Mutational analysis of a minibinder against a PTS EIIA type-2 domain

The target is the PTS EIIA type-2 domain-containing protein from Gammaproteobacteria bacterium SG8_31.

Target sequence: MDIASIIEPSRVLRNVEARSKKHALDILSEMIAGADENLSQGEVFDSLIGREKVGCTAMPGGVAIPHGCIDGIDKIIGAFVKLGEPVDYDTPDEGPVDLMFAVVLPKSPGTDRKACLREIASMFEQPSFLRMLRNARSSRALYDMIKAQMTPQSASA

Starting binder sequence: RRRRRRIYERRFRRYVEIRREYDEGGSSLSPEEREDAEIFFYFFEIFLRKYRPEFEEFLREERRR

Structure prediction before any mutation:
């Protein structure tokens, strides 16, 4: 699966101001909805919030991977934000979240949603990558870093 | 500390509920519902990297009723 194709420069932003977890999800929902004329921000938001209520998508290190499934799309659509100030995410060991990679996925049987989310999560488990993202000085730098990380590396290296 | 303990015990209870439904659901779960549960289990395992002992103690206490 080529997960590098699920983001575009317009869907990666630095220094995003959000007042809360819900506000951050709303911002990400607008970014995702912009990728498809048939998606509304409300539809995306409802999908992301619905999944969050089942069980929080936060990871150690101030990261969250909000996600949801949407009928009627045929491609995986992602968006990423680095928040200017972290938001409370009910993370019992570390405090708030400032790195969020939101993903909406087709419901079609041909989409391996589990594999996609595992690849994204494994990328954000790496502390050196998180530090690099937090030190980025522009939204374009963030995009380039994420795209490079998502590109498969040779196993012979 | 009480807020932290409440948070992780709530996640533990959610896991137990979802695991039971997954194990007992058989053909009554759609393929999508099964995949959603499996994704939840994946993120729960990441969470458990720090809370495995607390989870095991929680399970022991639940067995005692």
């Amino acid at each position: 699966m080529d997960i590098a194709s699920i983001i575009e420069p317009s869907r990666v932003l630095r220094n995003v101001e959000a007042r809360s977890k819900k506000h951050a999800l709303d911002i990400l929902s607008e970014m995702i909805a912009g990728a498809d004329e048939n998606l509304s921000q409300g539809e995306v938001f409802d999908s992301l919030i619905g999944r969050e209520k089942v069980g929080c998508t936060a990871m150690p290190g101030g990261v969250a991977i909000p996600h949801g499934c949407i009928d009627g799309i045929d491609k995986i659509i992602g968006a990423f934000v680095k928040l200017g100030e972290p938001v409370d995410y009910d993370t019992p060991d570390e405090g708030p979240v400032d790195l969020m990679f939101a993903v909406v996925l087709p419901k079609s049987p041909g989409t391996d949603r589990k594999a996609c989310l595992r690849e994204i999560a494994s990328m954000f488990e790496q502390p050196s990558f998180l530090r690099m993202l937090r030190n980025a000085r522009s939204s374009r730098a963030l995009y380039d870093m994420i795209k490079a990380q998502m590109t498969p590396q040779s196993a012979s290296a | 500390r009480r807020r932290r303990r409440r948070i992780y015990e709530r996640r533990f209870r959610r896991y137990v509920e979802i695991r039971r439904e997954y194990d007992e659901g058989g053909s009554s779960l759609s393929p999508e519902e099964r995949e959603d549960a499996e994704i939840f289990f994946y993120f729960f395992e990441i969470f458990l990297r720090k809370y495995r002992p607390e989870f095991e103690e929680f399970l022991r206490e639940e067995r005692r009723r």

All structures and binding effects described here are computed predictions, and none has been measured.

(1) The first variant changes I to R at position 39 and F to L at position 47, both in the binder's second helix. In the starting design, which serves as the initial baseline, I39 rests against the target's H67, R113, K114 and L117, and F47 against its P92. The pair is computed to be strongly unfavorable, and no reliable complex is predicted. Arginine would bring a positive charge beside R113 and K114, while leucine offers the proline less surface, so either mutation could be responsible.

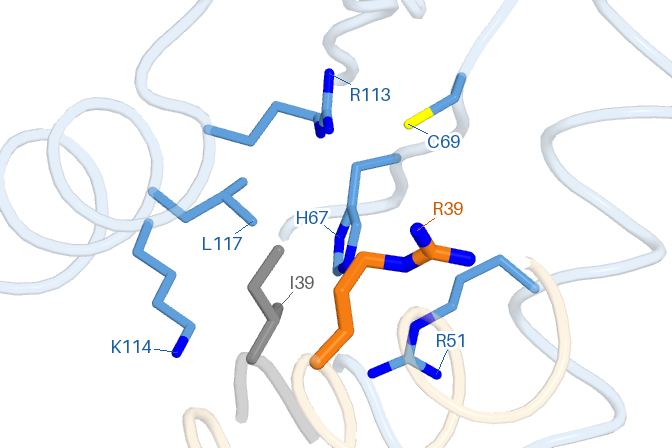
The I39R mutation near target H67, R113, K114 and L117, with the old side chain in gray, the new one in orange and target residues in blue. Here and below, any dashes link polar atoms that lie close in one sampled model; the text follows the consensus of the predictions, so the two can differ.

(2) This variant changes E to D at position 35 and F to H at position 43. Binder E35 forms a salt bridge with target R113 and hydrogen bonds to the backbone of R113 and K114, although it lies near the like-charged D112. F43 sits against target M59, I65 and H67. The computed effect is highly unfavorable, leaving the binder's placement uncertain. A polar histidine probably suits that largely hydrophobic patch poorly, and the shorter aspartate may not reach the partners of E35.

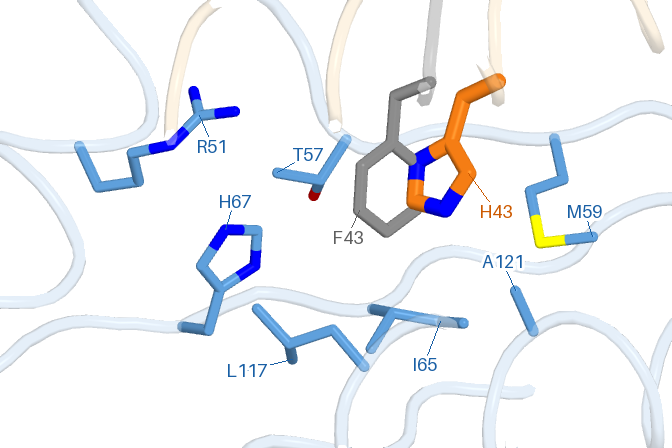
The F43H mutation with target M59, I65, H67 and neighboring residues.

(3) Neighboring residues of the second helix change together, I to V at position 46 and F to V at position 47. The isoleucine contacts target M59 and P60, and the phenylalanine contacts P92. This combination is computed to be unfavorable. No dependable structure shows the new contacts, but both side chains shrink and valine is a weak helix former, so a loss of packing or helical stability is plausible.

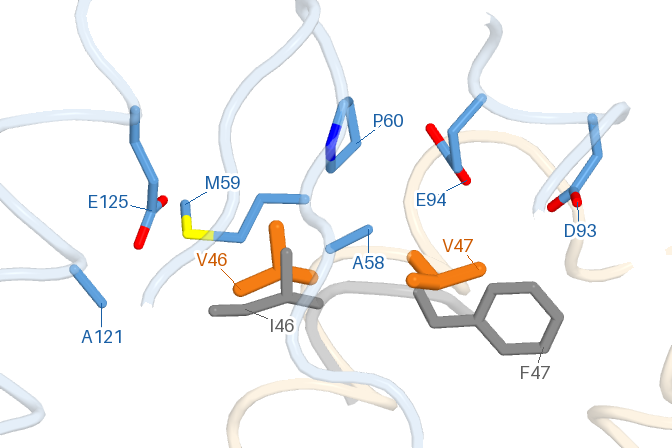
The I46V and F47V mutations near target M59, P60, D93 and E94.

(4) Two charges are reversed, R to E at position 11 in the first helix and E to K at position 35 in the second. Binder R11 lies against target C56 and hydrogen bonds to the backbone of D90, while E35 engages R113 and K114. The variant is computed to be about neutral, and the baseline is retained. E11 hydrogen bonds to the backbone of C56, whereas K35 only grazes R113. Binder E38 loses its salt bridge to K114 and E32 its backbone bond to R113, but Y8 now meets P92, R10 pairs with D90, and F43 reaches L117. These gains may offset the losses.

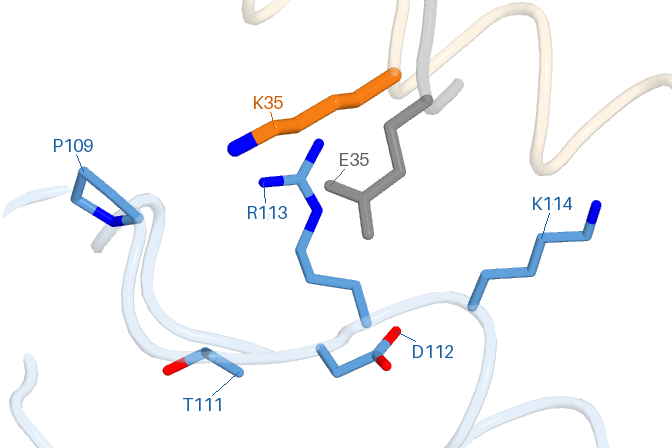
The E35K mutation beside target D112, R113 and K114.

(5) The next mutations are I to L at position 39 and F to P at position 43. A helical turn apart, the original residues share target H67, with I39 also covering L117 and F43 covering M59 and I65. Together the mutations are computed to be very unfavorable, and the complex cannot be modelled with confidence. Proline is the likelier cause, since it removes the aromatic ring and interrupts helical hydrogen bonding, although the leucine is not tested alone.

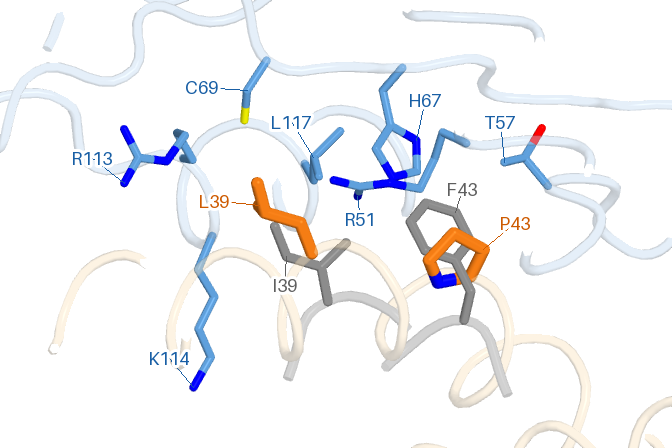
The I39L and F43P mutations with target T57, H67, R113 and L117.

(6) Here the binder changes from F to Y at position 40 and from I to V at position 46. F40 leans on target V54 and G55, and I46 on M59 and P60. The result is computed to be unfavorable, with no well-defined binding arrangement. The added hydroxyl may be hard to accommodate against a nonpolar surface, but the smaller valine, also present in variant 3, could equally explain the decline.

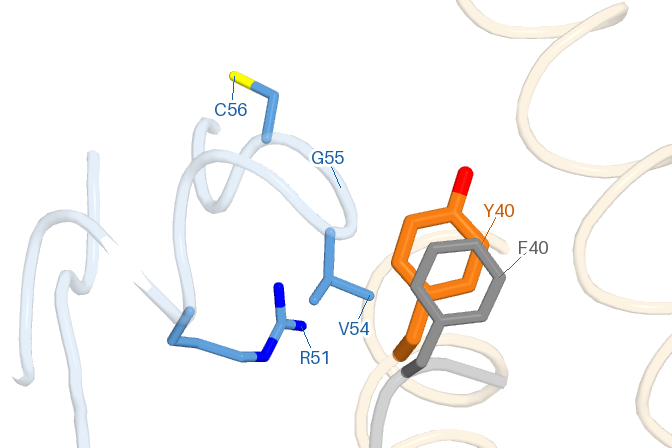
The F40Y mutation near target R51, V54, G55 and C56.

(7) Two binder glutamates are replaced, E to Y at position 35 and E to Q at position 38. They form salt bridges with target R113 and K114, respectively. Their joint replacement is computed to be markedly unfavorable, and the binder has no trustworthy predicted position. Variant 4 loses both bridges with little net effect, so lost charge pairing is an incomplete explanation. The bulk of tyrosine or an absence of compensating contacts may contribute.

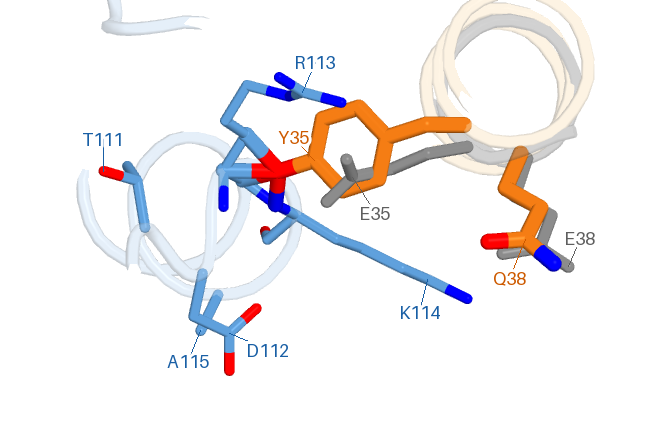
The E35Y and E38Q mutations beside target D112, R113 and K114.

(8) This variant carries E to I at position 35 and I to L at position 46, altering the binder's polar contacts with target R113 and K114 and its nonpolar contacts with M59 and P60. The computed effect is essentially neutral, so neither mutation is kept. I35 makes only marginal contact with R113, and L46 retains M59 while exchanging P60 for E125. As in variant 4, binder Y8 gains P92 and R10 gains D90, while E32 loses its backbone bond to R113. Leucine seems large enough for position 46, and the first helix may again compensate for the loss of E35.

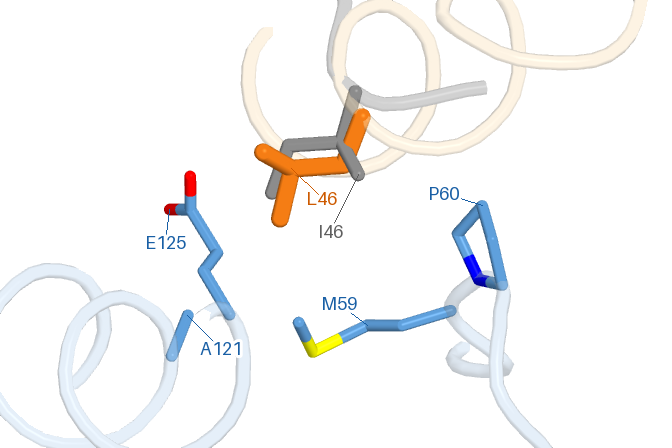
The I46L mutation with target M59, P60, A121 and E125.

(9) Histidine enters both helices, through I to H at position 7 and E to H at position 35. Binder I7 touches target P92, and E35 bonds to R113 and K114. The substitutions are computed to be unfavorable and yield no credible model of the complex. A more polar residue at position 7 may weaken the first helix's hold on P92 just as the second helix gives up its glutamate.

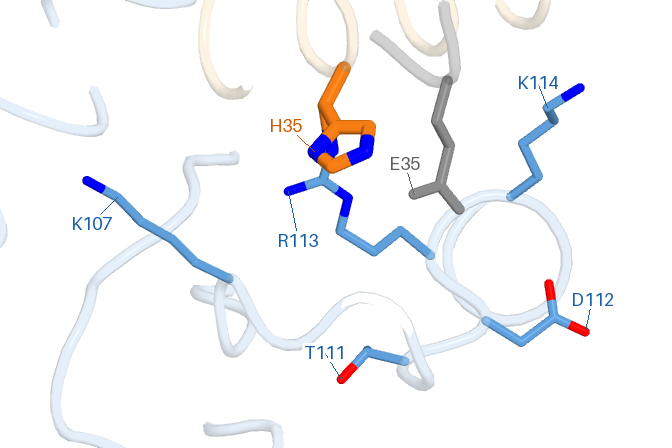
The E35H mutation near target K107, D112, R113 and K114.

(10) The mutations are I to W at position 39 and I to V at position 46. The former isoleucine is surrounded by target H67, R113, K114 and L117, and the latter adjoins M59 and P60. A large unfavorable effect is computed, with the mode of binding unresolved. The decline exceeds those of the other variants containing V46, which suggests that tryptophan fits poorly at position 39. With arginine and leucine also appearing in strongly unfavorable variants, this site may be selective for shape.

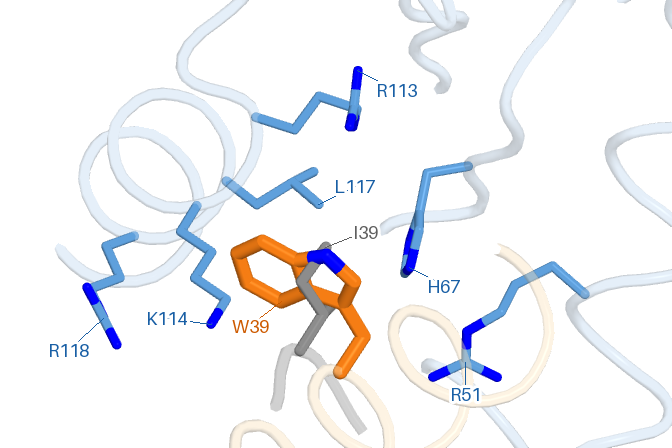
The I39W mutation among target H67, R113, K114, L117 and R118.

(11) This variant changes R to W at position 14 and F to I at position 43. Binder R14 hydrogen bonds to the backbone of target V54, and F43 covers M59, I65 and H67. The pair is computed to be severely unfavorable, and no convincing complex emerges. Isoleucine preserves hydrophobicity but lacks the reach and flat face of phenylalanine, which this patch may require. Losing the arginine's hydrogen bond could also matter.

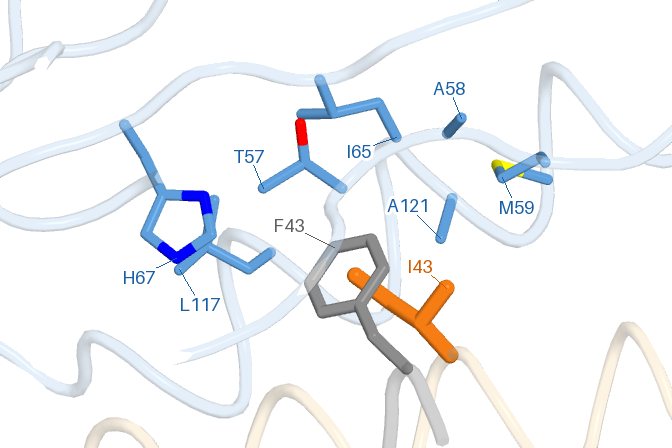
The F43I mutation with target M59, I65, H67 and L117.

(12) The change of R to E at position 11 is now paired with E to F at position 32. In the baseline, R11 contacts target C56 and D90, while E32 lies against K107 and bonds through its backbone to R113. This variant is computed to be favorable and becomes the baseline, carrying both mutations forward. F32 keeps the backbone bond and nestles against C69, K107 and R113, and E11 again bonds to the backbone of C56. Binder Y8 gains P92, while I46 loses P60. The ring probably suits the cysteine and the long aliphatic stems of the basic residues, although neither mutation is isolated.

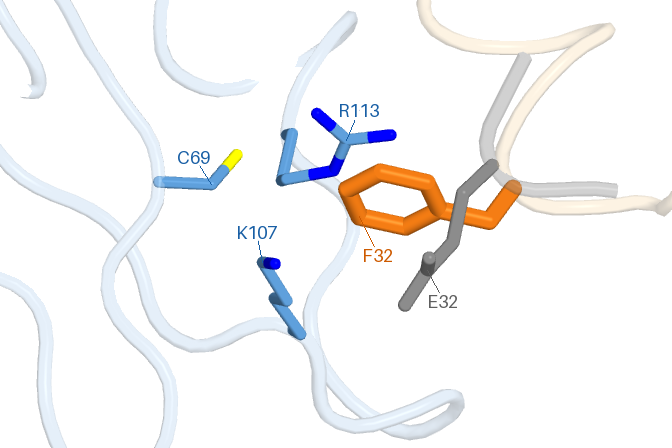
The E32F mutation with target C69, K107 and R113.

(13) The next changes are R to V at position 3 and E to N at position 35. In the current baseline, R3 forms salt bridges with target D88 and D90, and E35 retains its bonds to R113 and K114. The computed outcome is unfavorable. V3 makes no lasting contact, and N35 still touches and hydrogen bonds to R113 but cannot form a salt bridge. Binder R14 gains packing with V54, yet R4 loses it with P92 and I7 with D90 and T91. Removing R3 may loosen the first helix from this acidic loop.

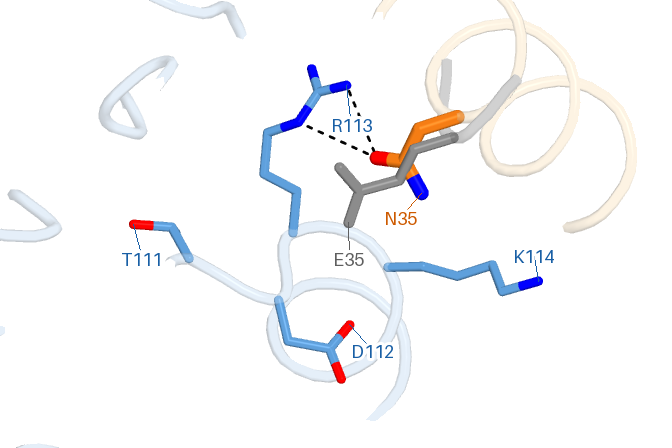
The E35N mutation beside target T111, D112, R113 and K114.

(14) This variant changes Y to L at position 8 and D to E at position 36. Binder Y8 rests on target P92, and D36 forms a salt bridge with R113. The combination is computed to be favorable, and both mutations enter the baseline. L8 preserves the proline contact, while E36 gives up the bridge and merely brushes C69. Binder R3 gains a hydrogen bond to the backbone of T91, and F32 loses its backbone bond to R113. The contacts do not clearly explain the gain, though both new residues generally favor helices more than those they replace.

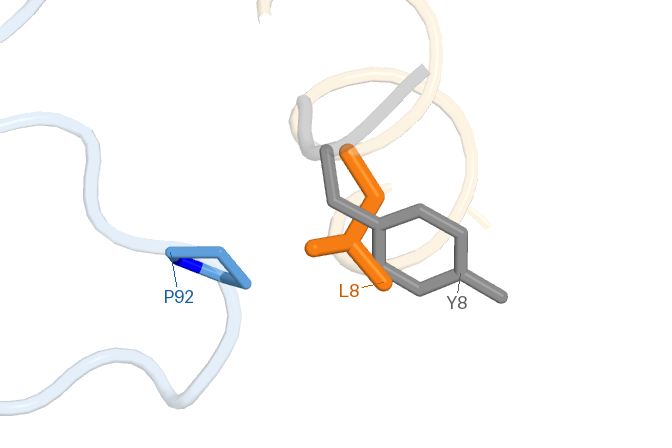
The Y8L mutation next to target P92.

(15) Here the mutations are I to W at position 7 and F to T at position 40. Binder I7 lies along target D90, T91 and P92, and F40 against V54. Their replacement is computed to be strongly unfavorable. W7 keeps those loop contacts and adds a hydrogen bond to the backbone of D90, but T40 scarcely reaches R51 and V54. Binder L8 and F47 both lose P92, and R3 loses its bond to T91. The bulky indole may displace its neighbors from the loop, while threonine probably leaves V54 poorly covered.

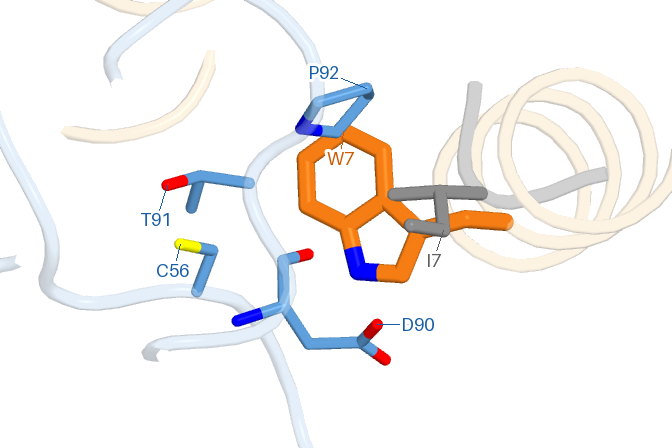
The I7W mutation with target C56, D90, T91 and P92.

(16) The binder changes from I to F at position 18 and from F to I at position 47. I18 only skims target V54, whereas F47 rests against P92. This exchange is computed to be unfavorable. F18 makes fuller contact with V54, but I47 has no persistent partner on the target. Binder R10 gains a backbone hydrogen bond with D90 and I46 regains P60, while R3 loses its bond to T91 and R4 its salt bridge to D93. Together with the leucine and valine variants, this suggests that position 47 needs a ring to reach the proline.

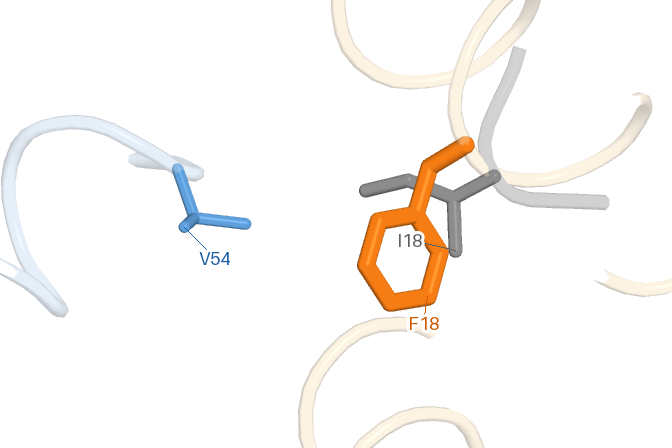
The I18F mutation next to target V54.

(17) This variant changes R to S at position 2 and K to V at position 50. Binder R2 has no regular contact with the target, and K50 forms a salt bridge with D93. The pair is computed to be favorable, and both mutations are kept. S2 likewise stays clear of the target, while V50 makes only slight contact with P60. The contacts do not account for the improvement, but the K50 bridge appears dispensable in this context.

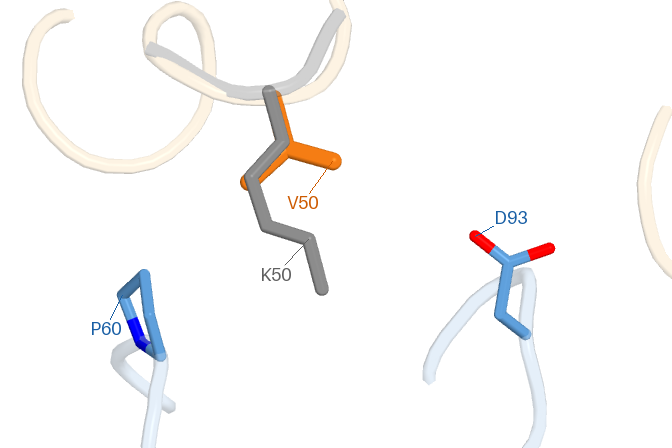
The K50V mutation near target P60 and D93.

The best design is variant 17, which combines R2S, Y8L, R11E, E32F, D36E and K50V. It has a confidently modelled interface and is computed to be far more favorable than the starting design.

Final binder sequence: RSRRRRILEREFRRYVEIRREYDEGGSSLSPFEREEAEIFFYFFEIFLRVYRPEFEEFLREERRR

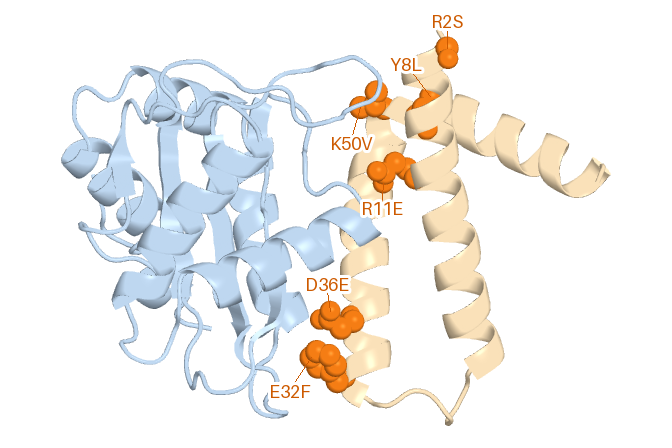
The final complex, with the target in pale blue, the binder in pale orange and the side chains that differ from the start as orange spheres.

For this target, the predictions favor a hydrophobic face on the binder's second helix: isoleucine at position 39 against target R113, K114 and L117, and phenylalanines at 40 against V54, at 43 against I65 and H67, and at 47 against P92. Position 46 appears to accept isoleucine or leucine beside M59. An aromatic residue at 32 suits C69, K107 and R113, while binder Y42 covers R118 and A121, and Y51 meets P92 and D93.

On the first helix, the predictions favor medium-sized aliphatic residues at 7 and 8 against target P92, with R3, R4 and R10 facing the acidic loop from D88 to E94, and E11 bonding to the backbone of C56. On the second, binder E35, E38 and R49 pair with target R113, K114 and E125. Salt bridges seem more negotiable than the hydrophobic core, since those from positions 36 and 50 disappear in favorable variants and E35 can be replaced when other contacts form. Because every variant carries two mutations, individual preferences remain inferences, but the predictions argue against replacing I39, F40, F43 or F47, shortening position 46 to valine, placing histidine or tryptophan at 7, removing the charge at 3, or putting proline within the second helix.